Designing a nanobody against HVA1

How does a small binder grip a surface where acidic side chains, lysines and nonpolar groups lie close together? Covering nonpolar atoms is generally favorable, but any charge or backbone polar group taken out of water needs a new partner. That is the problem posed by this site on HVA1, a putative primary metabolism protein from Cryptococcaceae.

Target sequence: MSVQDKQGQNINVGDTVYTPYRGGKHEGQVADIVTTKEEAAEKGVKNPPKVLFTDQNNKDVAHNPGTLTDLDKQK

Starting nanobody: QVQLAESGGGLVQPGGSLRLSCSASGGISRFLRMGWYRQAPGKQRELVASISSISGGRTNYADSVKGRFTISRDNVEKRVYLEMNNLKPEDTAVYYCNAFDDEDEYWGQGTQVTVSS

The two are predicted to dock like this:
Amino acid sequence: MSVQDKQGQNINVGDTVYTPYRGGKHEGQVADIVTTKEEAAEKGVKNPPKVLFTDQNNKDVAHNPGTLTDLDKQK
Amino acid sequence: QVQLAESGGGLVQPGGSLRLSCSASGGISRFLRMGWYRQAPGKQRELVASISSISGGRTNYADSVKGRFTISRDNVEKRVYLEMNNLKPEDTAVYYCNAFDDEDEYWGQGTQVTVSS
């Protein structure tokens, strides 16, 4: 099952994604994409779908795909 | 309501070892990331080690502890451990268990680790 960023572009593992947050942004390469409740329970996330990545501060985070911009798909 | 409980802190001589343990009410599988931070007197809280569910268990360590500390997750005992070996006086600090459930961060009350000759 594919997931799409805020602009409707398909997000793939390995893509660089971005979302703004207070004082900056979270940016990193997609490590996992979670689309089912079973996957969510396994990965410790809530309310799939979620895109998992390590941000620029070396923190592992999860975000709804629709809140992300896929920087590899901006052409 | 999430409660994190640390154990395993104490006084140890330089070169010694300690194992910290952290458990969470409701189990640990509910967290994307768990880990350990520490804060020494007069210093800012710093990351020591973390473990997450990304890529089957990605770990991250502060440079100052690489090769000496090991973080692990035990899904059967529902605990996260920090094995601390070759302890040095500069490792003296309050160690805090930390957890993240993709919305909120949670912190334990802290356990004192003191390394002194």
């Amino acid at each position: 099952m594919s997931v799409q960023d805020k602009q409707g572009q398909n997000i793939n593992v390995g893509d660089t994604v971005y979302t703004p947050y207070r004082g900056g942004k979270h940016e990193g390469q997609v490590a996992d994409i979670v689309t089912t409740k079973e996957e969510a329970a396994e990965k410790g996330v809530k309310n799939p779908p979620k895109v998992l990545f390590t941000d620029q501060n070396n923190k592992d985070v999860a975000h709804n795909p629709g809140t992300l911009t896929d920087l590899d798909k901006q052409k | 309501q999430v409660q994190l409980a640390e154990s395993g802190g104490g006084l140890v001589q330089p070169g010694g070892s300690l194992r910290l343990s952290c458990s969470a009410s409701g189990g640990i599988s509910r967290f994307l990331r768990m880990g350990w931070y520490r804060q020494a007197p007069g210093k800012q809280r710093e990351l020591v080690a973390s473990i997450s569910s990304i890529s089957g268990g990605r770990t991250n360590y502060a440079d100052s502890v690489k090769g000496r500390f090991t973080i692990s997750r035990d899904n059967v005992e529902k605990r996260v451990y920090l094995e601390m070996n070759n302890l040095k006086p500069e490792d003296t600090a309050v160690y805090y268990c930390n957890a993240f459930d993709d919305e909120d961060e949670y912190w334990g009350q802290g356990t004192q680790v003191t390394v002194s000759s």

Every structure and outcome here comes from computation, with no affinity measured. Each design is made from the best one so far, the template, and compared with it. Residues are numbered sequentially along each chain, rather than by an antibody scheme. All changes are in the binder, whose binding loops are CDR1, CDR2 and CDR3. The starting nanobody, our first template, has no reliably modelled position on the target.

What happens when F31I and R33W remove one aromatic ring from CDR1 and put another in place of a positive charge?

Prediction: The pair is predicted to impair binding. Neither design can be placed with confidence, so contacts offer no explanation, and the template stays.

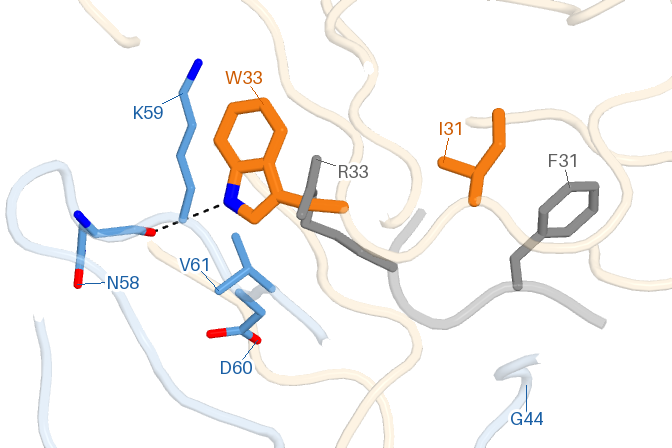
R33W and F31I, with old side chains in gray, new ones in orange, and target G44 and N58 to V61 in blue. Only one of the repeated predictions is pictured each time, with dashes for its possible hydrogen bonds; the text follows the consensus of the predictions, so the two can differ.

How does the binder fare with L32Q, a polar amide in CDR1, and S53Y, a large ring in CDR2?

Prediction: This design is expected to be a weaker binder and is dropped. Its placement is also uncertain, and the two effects cannot be separated.

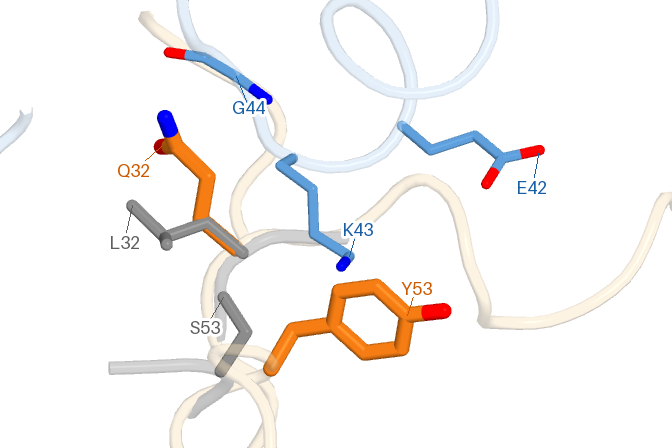
L32Q and S53Y near target E42, K43 and G44, with the old binder laid onto the new pose.

What if F31D and R33A make CDR1 more acidic while I54V and G56L reshape CDR2?

Prediction: Together they are predicted to be damaging. No dependable structure shows why, and none is kept.

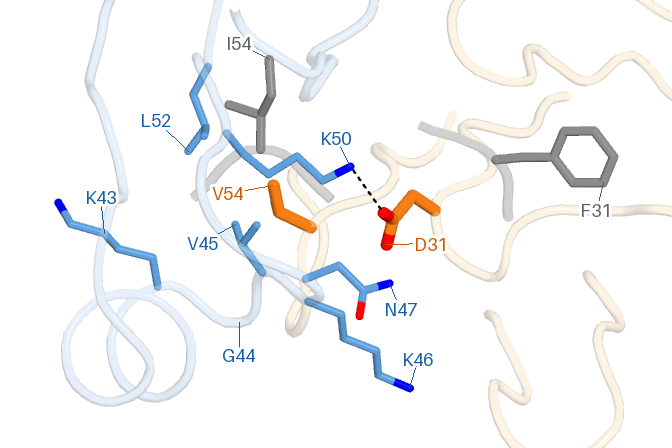
I54V and F31D with target K43 to N47, K50 and L52, the old binder laid onto the new pose.

What comes of F31L, which keeps a nonpolar side chain in CDR1, and G56A, which adds a methyl group in CDR2?

Prediction: These changes are predicted to impair binding, again without an interface to interpret. The starting sequence remains the template.

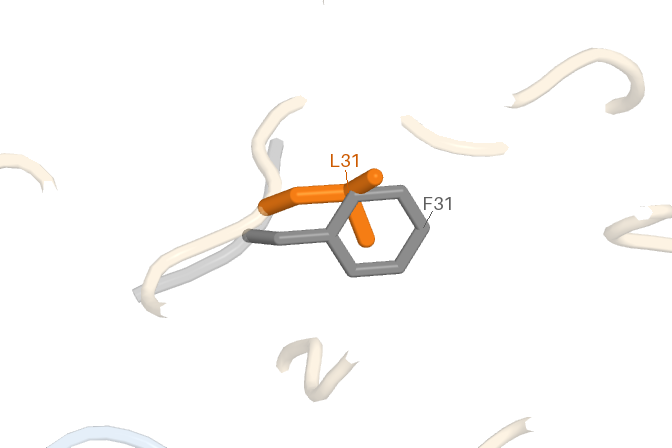
F31L, with the old binder laid onto the new pose and no target residue close enough to draw.

What does I54F do alone, trading a branched side chain for an aromatic one in CDR2?

Prediction: A weaker binder is expected, so the template holds. The model still cannot settle where the nanobody sits.

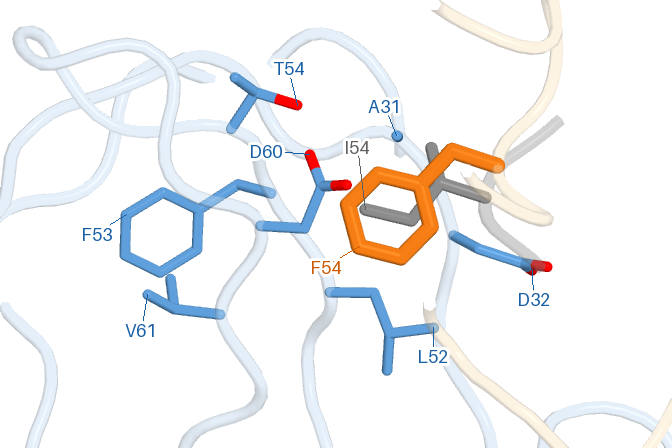
I54F among target A31, D32, L52, F53 and D60.

And if I54F comes with R30N, which replaces a CDR1 arginine with a short, neutral amide?

Prediction: The combination is predicted to improve binding and becomes the template. A credible interface now appears. Binder F54 rests against target strand residues A31, L52, F53 and D60. Binder N30 lies against target E42 in a helix and forms a backbone-to-backbone hydrogen bond with target A41. Since I54F alone loses ground, R30N makes the difference here, though it may need the phenylalanine beside it. Perhaps a long, positive arginine fits poorly near this lysine-rich stretch.

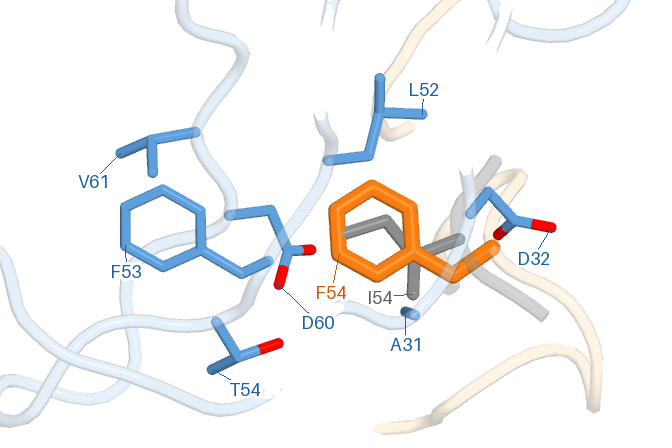
I54F beside target A31, L52, F53, T54 and D60.

What follows from changing all three loops with L32P, S53G, S55Y and D102S?

Prediction: The set is predicted to be severely damaging and is discarded. In the template, binder L32 touches target L52, while binder S53 and S55 hydrogen-bond to target K43 and D32, respectively. Binder D102 bonds to the backbone of target G44 and K46 and forms a salt bridge with target K50. The variant has no trustworthy placement. Lost polar partners or proline's backbone constraint could each contribute.

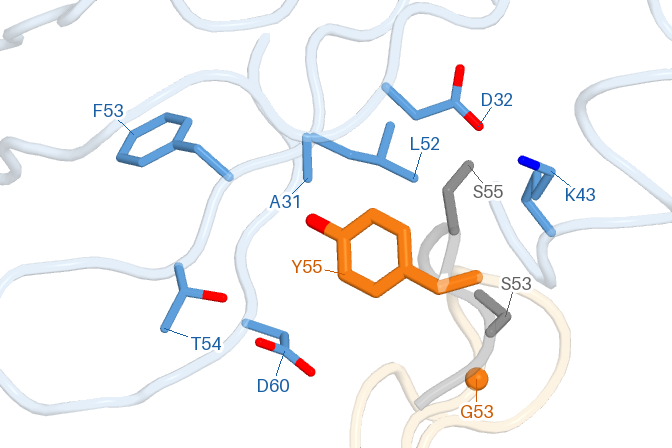
S55Y and S53G with target D32, K43, L52 and D60.

How does the interface respond to a larger nonpolar side chain in CDR1, L32F?

Prediction: The change is predicted to be tolerated, with about the same result, so the template keeps leucine. Where leucine touches target L52, phenylalanine also reaches V45, D60, V61 and A62, and its backbone bonds to that of G44. However, binder N30 loses its bond to target A41, and binder R33 loses a salt bridge with target D60 and approaches the like charge of target K59. Gains and losses may cancel.

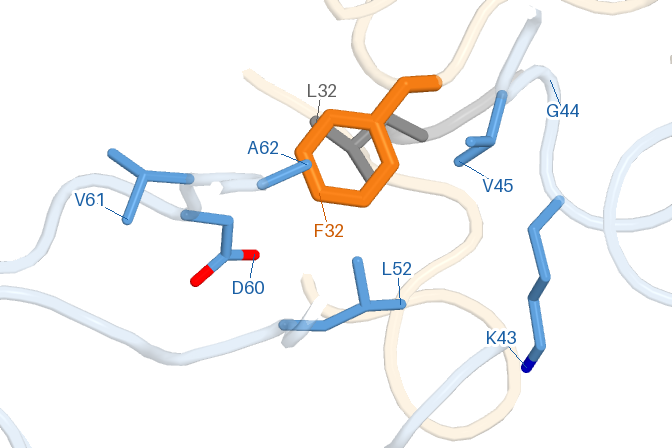
L32F amid target G44, V45, L52 and D60 to A62.

What about F54N, which swaps the CDR2 ring for a small amide?

Prediction: A much weaker binder is expected, and F54 stays. The ring covers target A31, L52, F53 and D60, whereas asparagine leaves the complex undefined. This largely nonpolar patch probably needs a nonpolar partner.

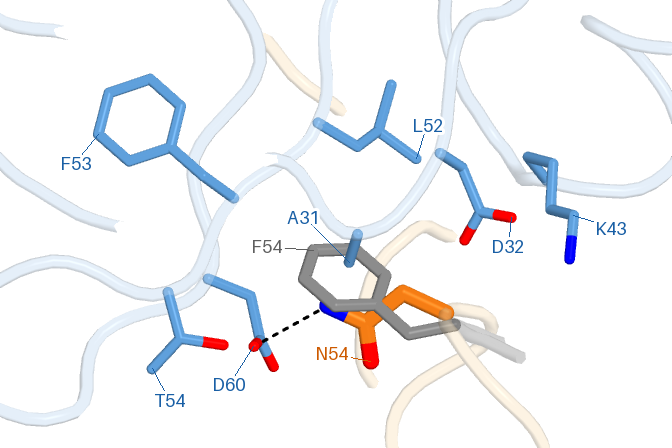
F54N facing target A31, L52, F53 and D60.

How does the same amide fare in CDR1, as L32N?

Prediction: It is predicted to impair binding greatly and is not kept. Leucine's contact with target L52 gives way to an unreliable placement. The two side chains are fairly similar in shape, which suggests that polarity is the problem.

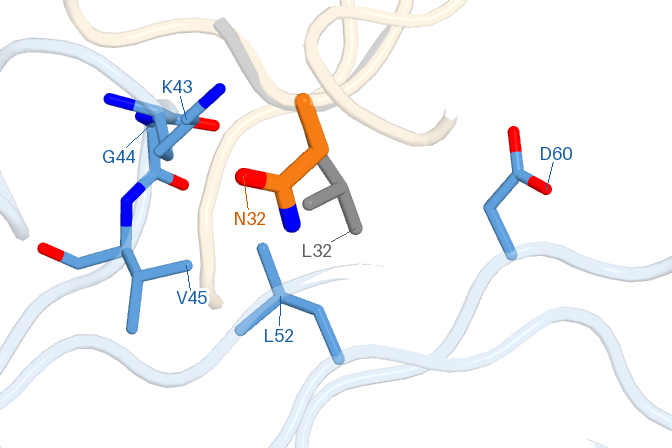
L32N near target V45, L52 and D60, with the variant laid onto the template's pose.

What happens when D101L replaces a CDR3 acid with a hydrocarbon side chain?

Prediction: This change is predicted to be highly advantageous and joins the template. Aspartate forms a salt bridge with target K46, while leucine nestles against target G44 and K46. An exposed salt bridge often yields little because water competes for both charges, so covering the loop and lysine's carbon chain may be worth more.

The effects also spread. Binder S52 gains a hydrogen bond to target D60, and binder R33 exchanges its salt bridge with D60 for a bond to that residue's backbone. Binder N30 loses its bond to target A41, and binder L32 leaves target L52. Some of the benefit may come from this resettling.

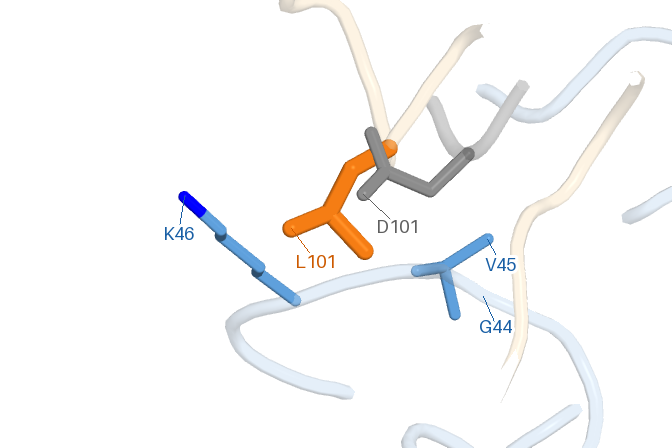
D101L beside target G44, V45 and K46.

What do the neighboring CDR1 changes F31Y and L32F do on this template?

Prediction: The result is expected to be a far weaker binder, and neither change is retained. Beforehand, binder F31 only grazes target K43 and G44, and binder L32 meets target V45 and V61. Afterward, no convincing arrangement emerges. The earlier tolerance of L32F casts suspicion on the tyrosine hydroxyl, but the template has since changed, so the cause remains open.

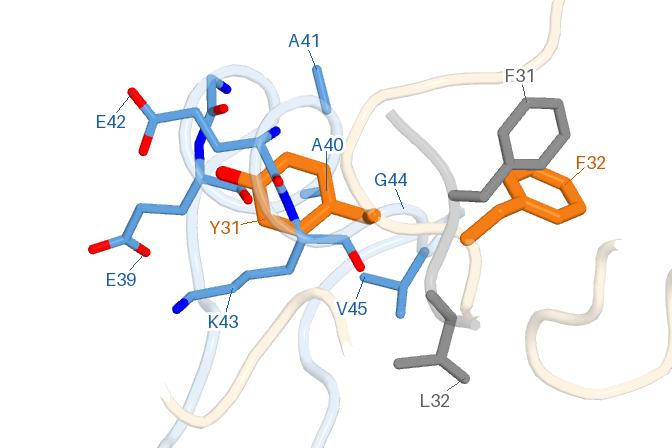
F31Y and L32F along target E38 to V45, with the variant laid onto the template's pose.

What if L32F is instead combined with F54V and S55G in CDR2 and F100K in CDR3?

Prediction: This set is predicted to improve binding, and all four changes enter the template. Binder F32 extends leucine's contacts with target V45 and V61 to G44, L52, D60 and A62. Binder V54 keeps target L52 and D60 but gives up A31 and F53. Binder S55 only brushes target K43, whereas G55 makes a backbone hydrogen bond to target D32. Binder F100 hardly meets target G44, and K100 has no lasting contact.

Elsewhere, binder R33 loses its bond to target D60, and binder D104 its salt bridge with target K46. More bulk at binder position 32 may complement less at 54, but no single change can take the credit.

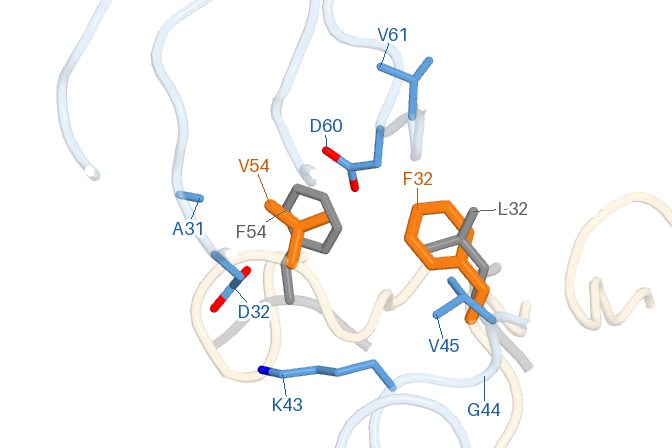
L32F and F54V with target A31, D32, G44, V45, D60 and V61.

How do S53T, V54Q and G56E in CDR2 work alongside L101I in CDR3?

Prediction: They are predicted to be very damaging, leaving the template unchanged. There, binder S53 bonds to target K43, which binder G56 only skims, while binder V54 lies on target L52 and D60, and binder L101 on target G44 and K46. The variant cannot be positioned reliably. A polar amide at 54 recalls F54N, although altered branching or the added charge could also matter.

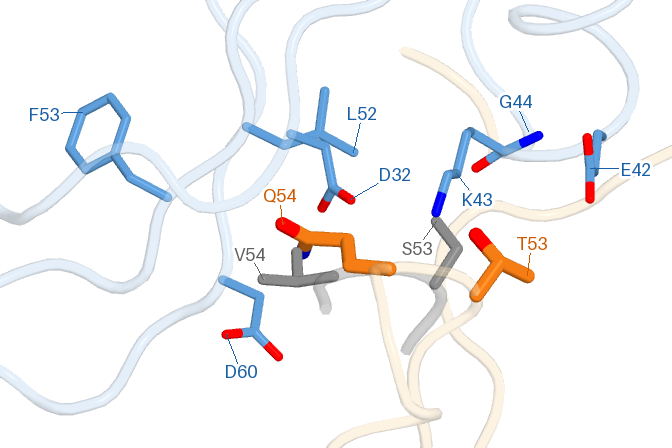
V54Q and S53T near target K43, L52, F53 and D60, with the variant laid onto the template's pose.

What results from N30Y, V54H, R58N and D102H, spread across the three loops?

Prediction: This design is expected to be a much weaker binder and is set aside. In the template, binder N30 bonds to the backbone of target E42, and binder V54 covers target L52. Binder R58 and D102 form salt bridges with target D60 and K50, respectively. Removing both charges is a plausible cost, but the variant gives no dependable structure and no change is isolated.

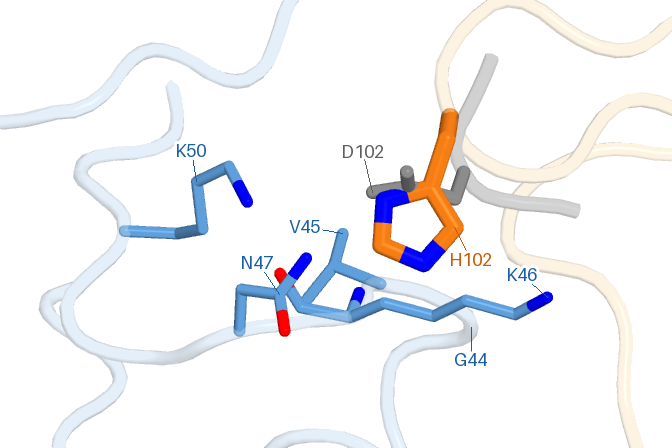
D102H by target G44 to N47 and K50, with the variant laid onto the template's pose.

What does V54H, a polar ring in CDR2, do by itself?

Prediction: It is predicted to impair binding sharply, so valine stays. Histidine keeps valine's contacts with target L52 and D60, adds A31, D32 and F53, and hydrogen-bonds to T54 and D60. Yet binder S52 loses its bond to target D60, and binder R58 loses both its bond to target N58 and its packing against D60. Burying a polar ring and disturbing its neighbors may cost more than the added contacts return.

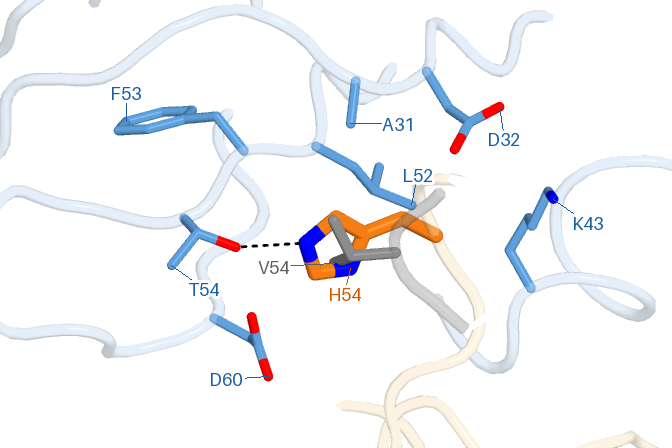
V54H among target A31, D32, L52, F53, T54 and D60.

What is the effect of smaller side chains in CDR1 and CDR2, through F31L and S53G?

Prediction: The pair is predicted to be strongly damaging and is not adopted. Binder F31 has only glancing contact with target K43 and G44, while binder S53 lies against K43 and hydrogen-bonds with it. The variant's position is unresolved. Losing the serine hydroxyl is a reasonable explanation, though neither change is tested alone.

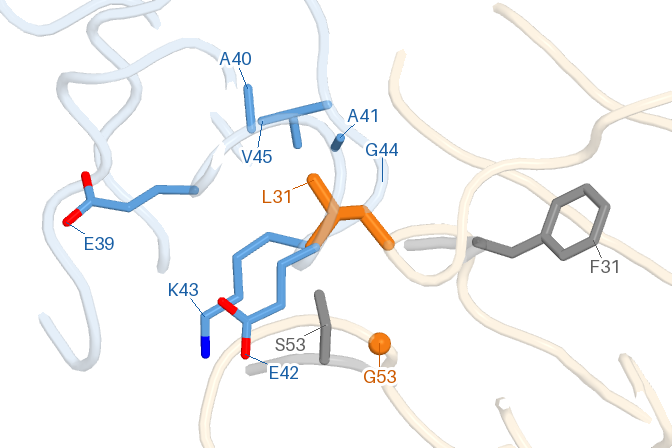
F31L and S53G along target E39 to V45, with the variant laid onto the template's pose.

The best design overall carries R30N, L32F, I54V, S55G, F100K and D101L. It is expected to be a far stronger binder than the starting nanobody, with moderate confidence in its modelled interface.

Final nanobody: QVQLAESGGGLVQPGGSLRLSCSASGGISNFFRMGWYRQAPGKQRELVASISSVGGGRTNYADSVKGRFTISRDNVEKRVYLEMNNLKPEDTAVYYCNAKLDEDEYWGQGTQVTVSS

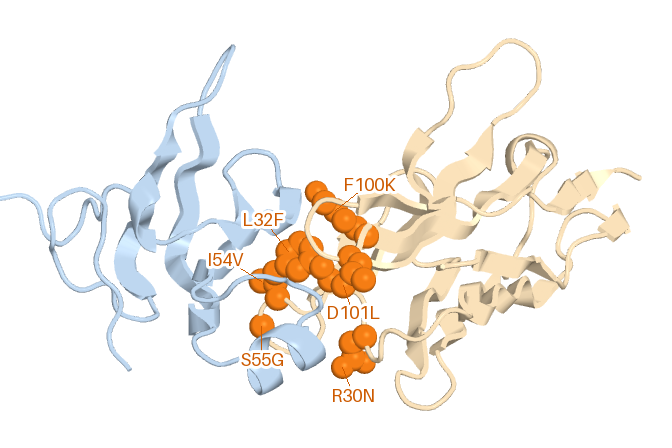
The final complex, with the target pale blue, the binder pale orange and side chains that differ from the start as orange spheres.

For this target, the predictions favor nonpolar side chains at binder positions 32, 54 and 101. Leucine or phenylalanine at 32 covers the patch around target V45 and V61. Valine or phenylalanine at 54, depending on the accompanying changes, meets target L52 and D60. Leucine at 101 suits target G44 and K46 much better than aspartate does.

Around these, the predictions favor well-placed polar groups. Binder N30 and S53 hold the target helix at E42 and K43, and the backbone of binder G55 reaches target D32. Binder S52 and R58 engage target D60, while binder R58 and framework residue N60 bond to target N58. Binder D102 joins the target loop's backbone and pairs with target K50.

The clearest things to avoid are polar replacements at binder positions 32 and 54, even one that adds hydrogen bonds. The predictions also favor leaving binder F31, S53, R58 and D102 alone, although that evidence comes only from designs with several changes at once.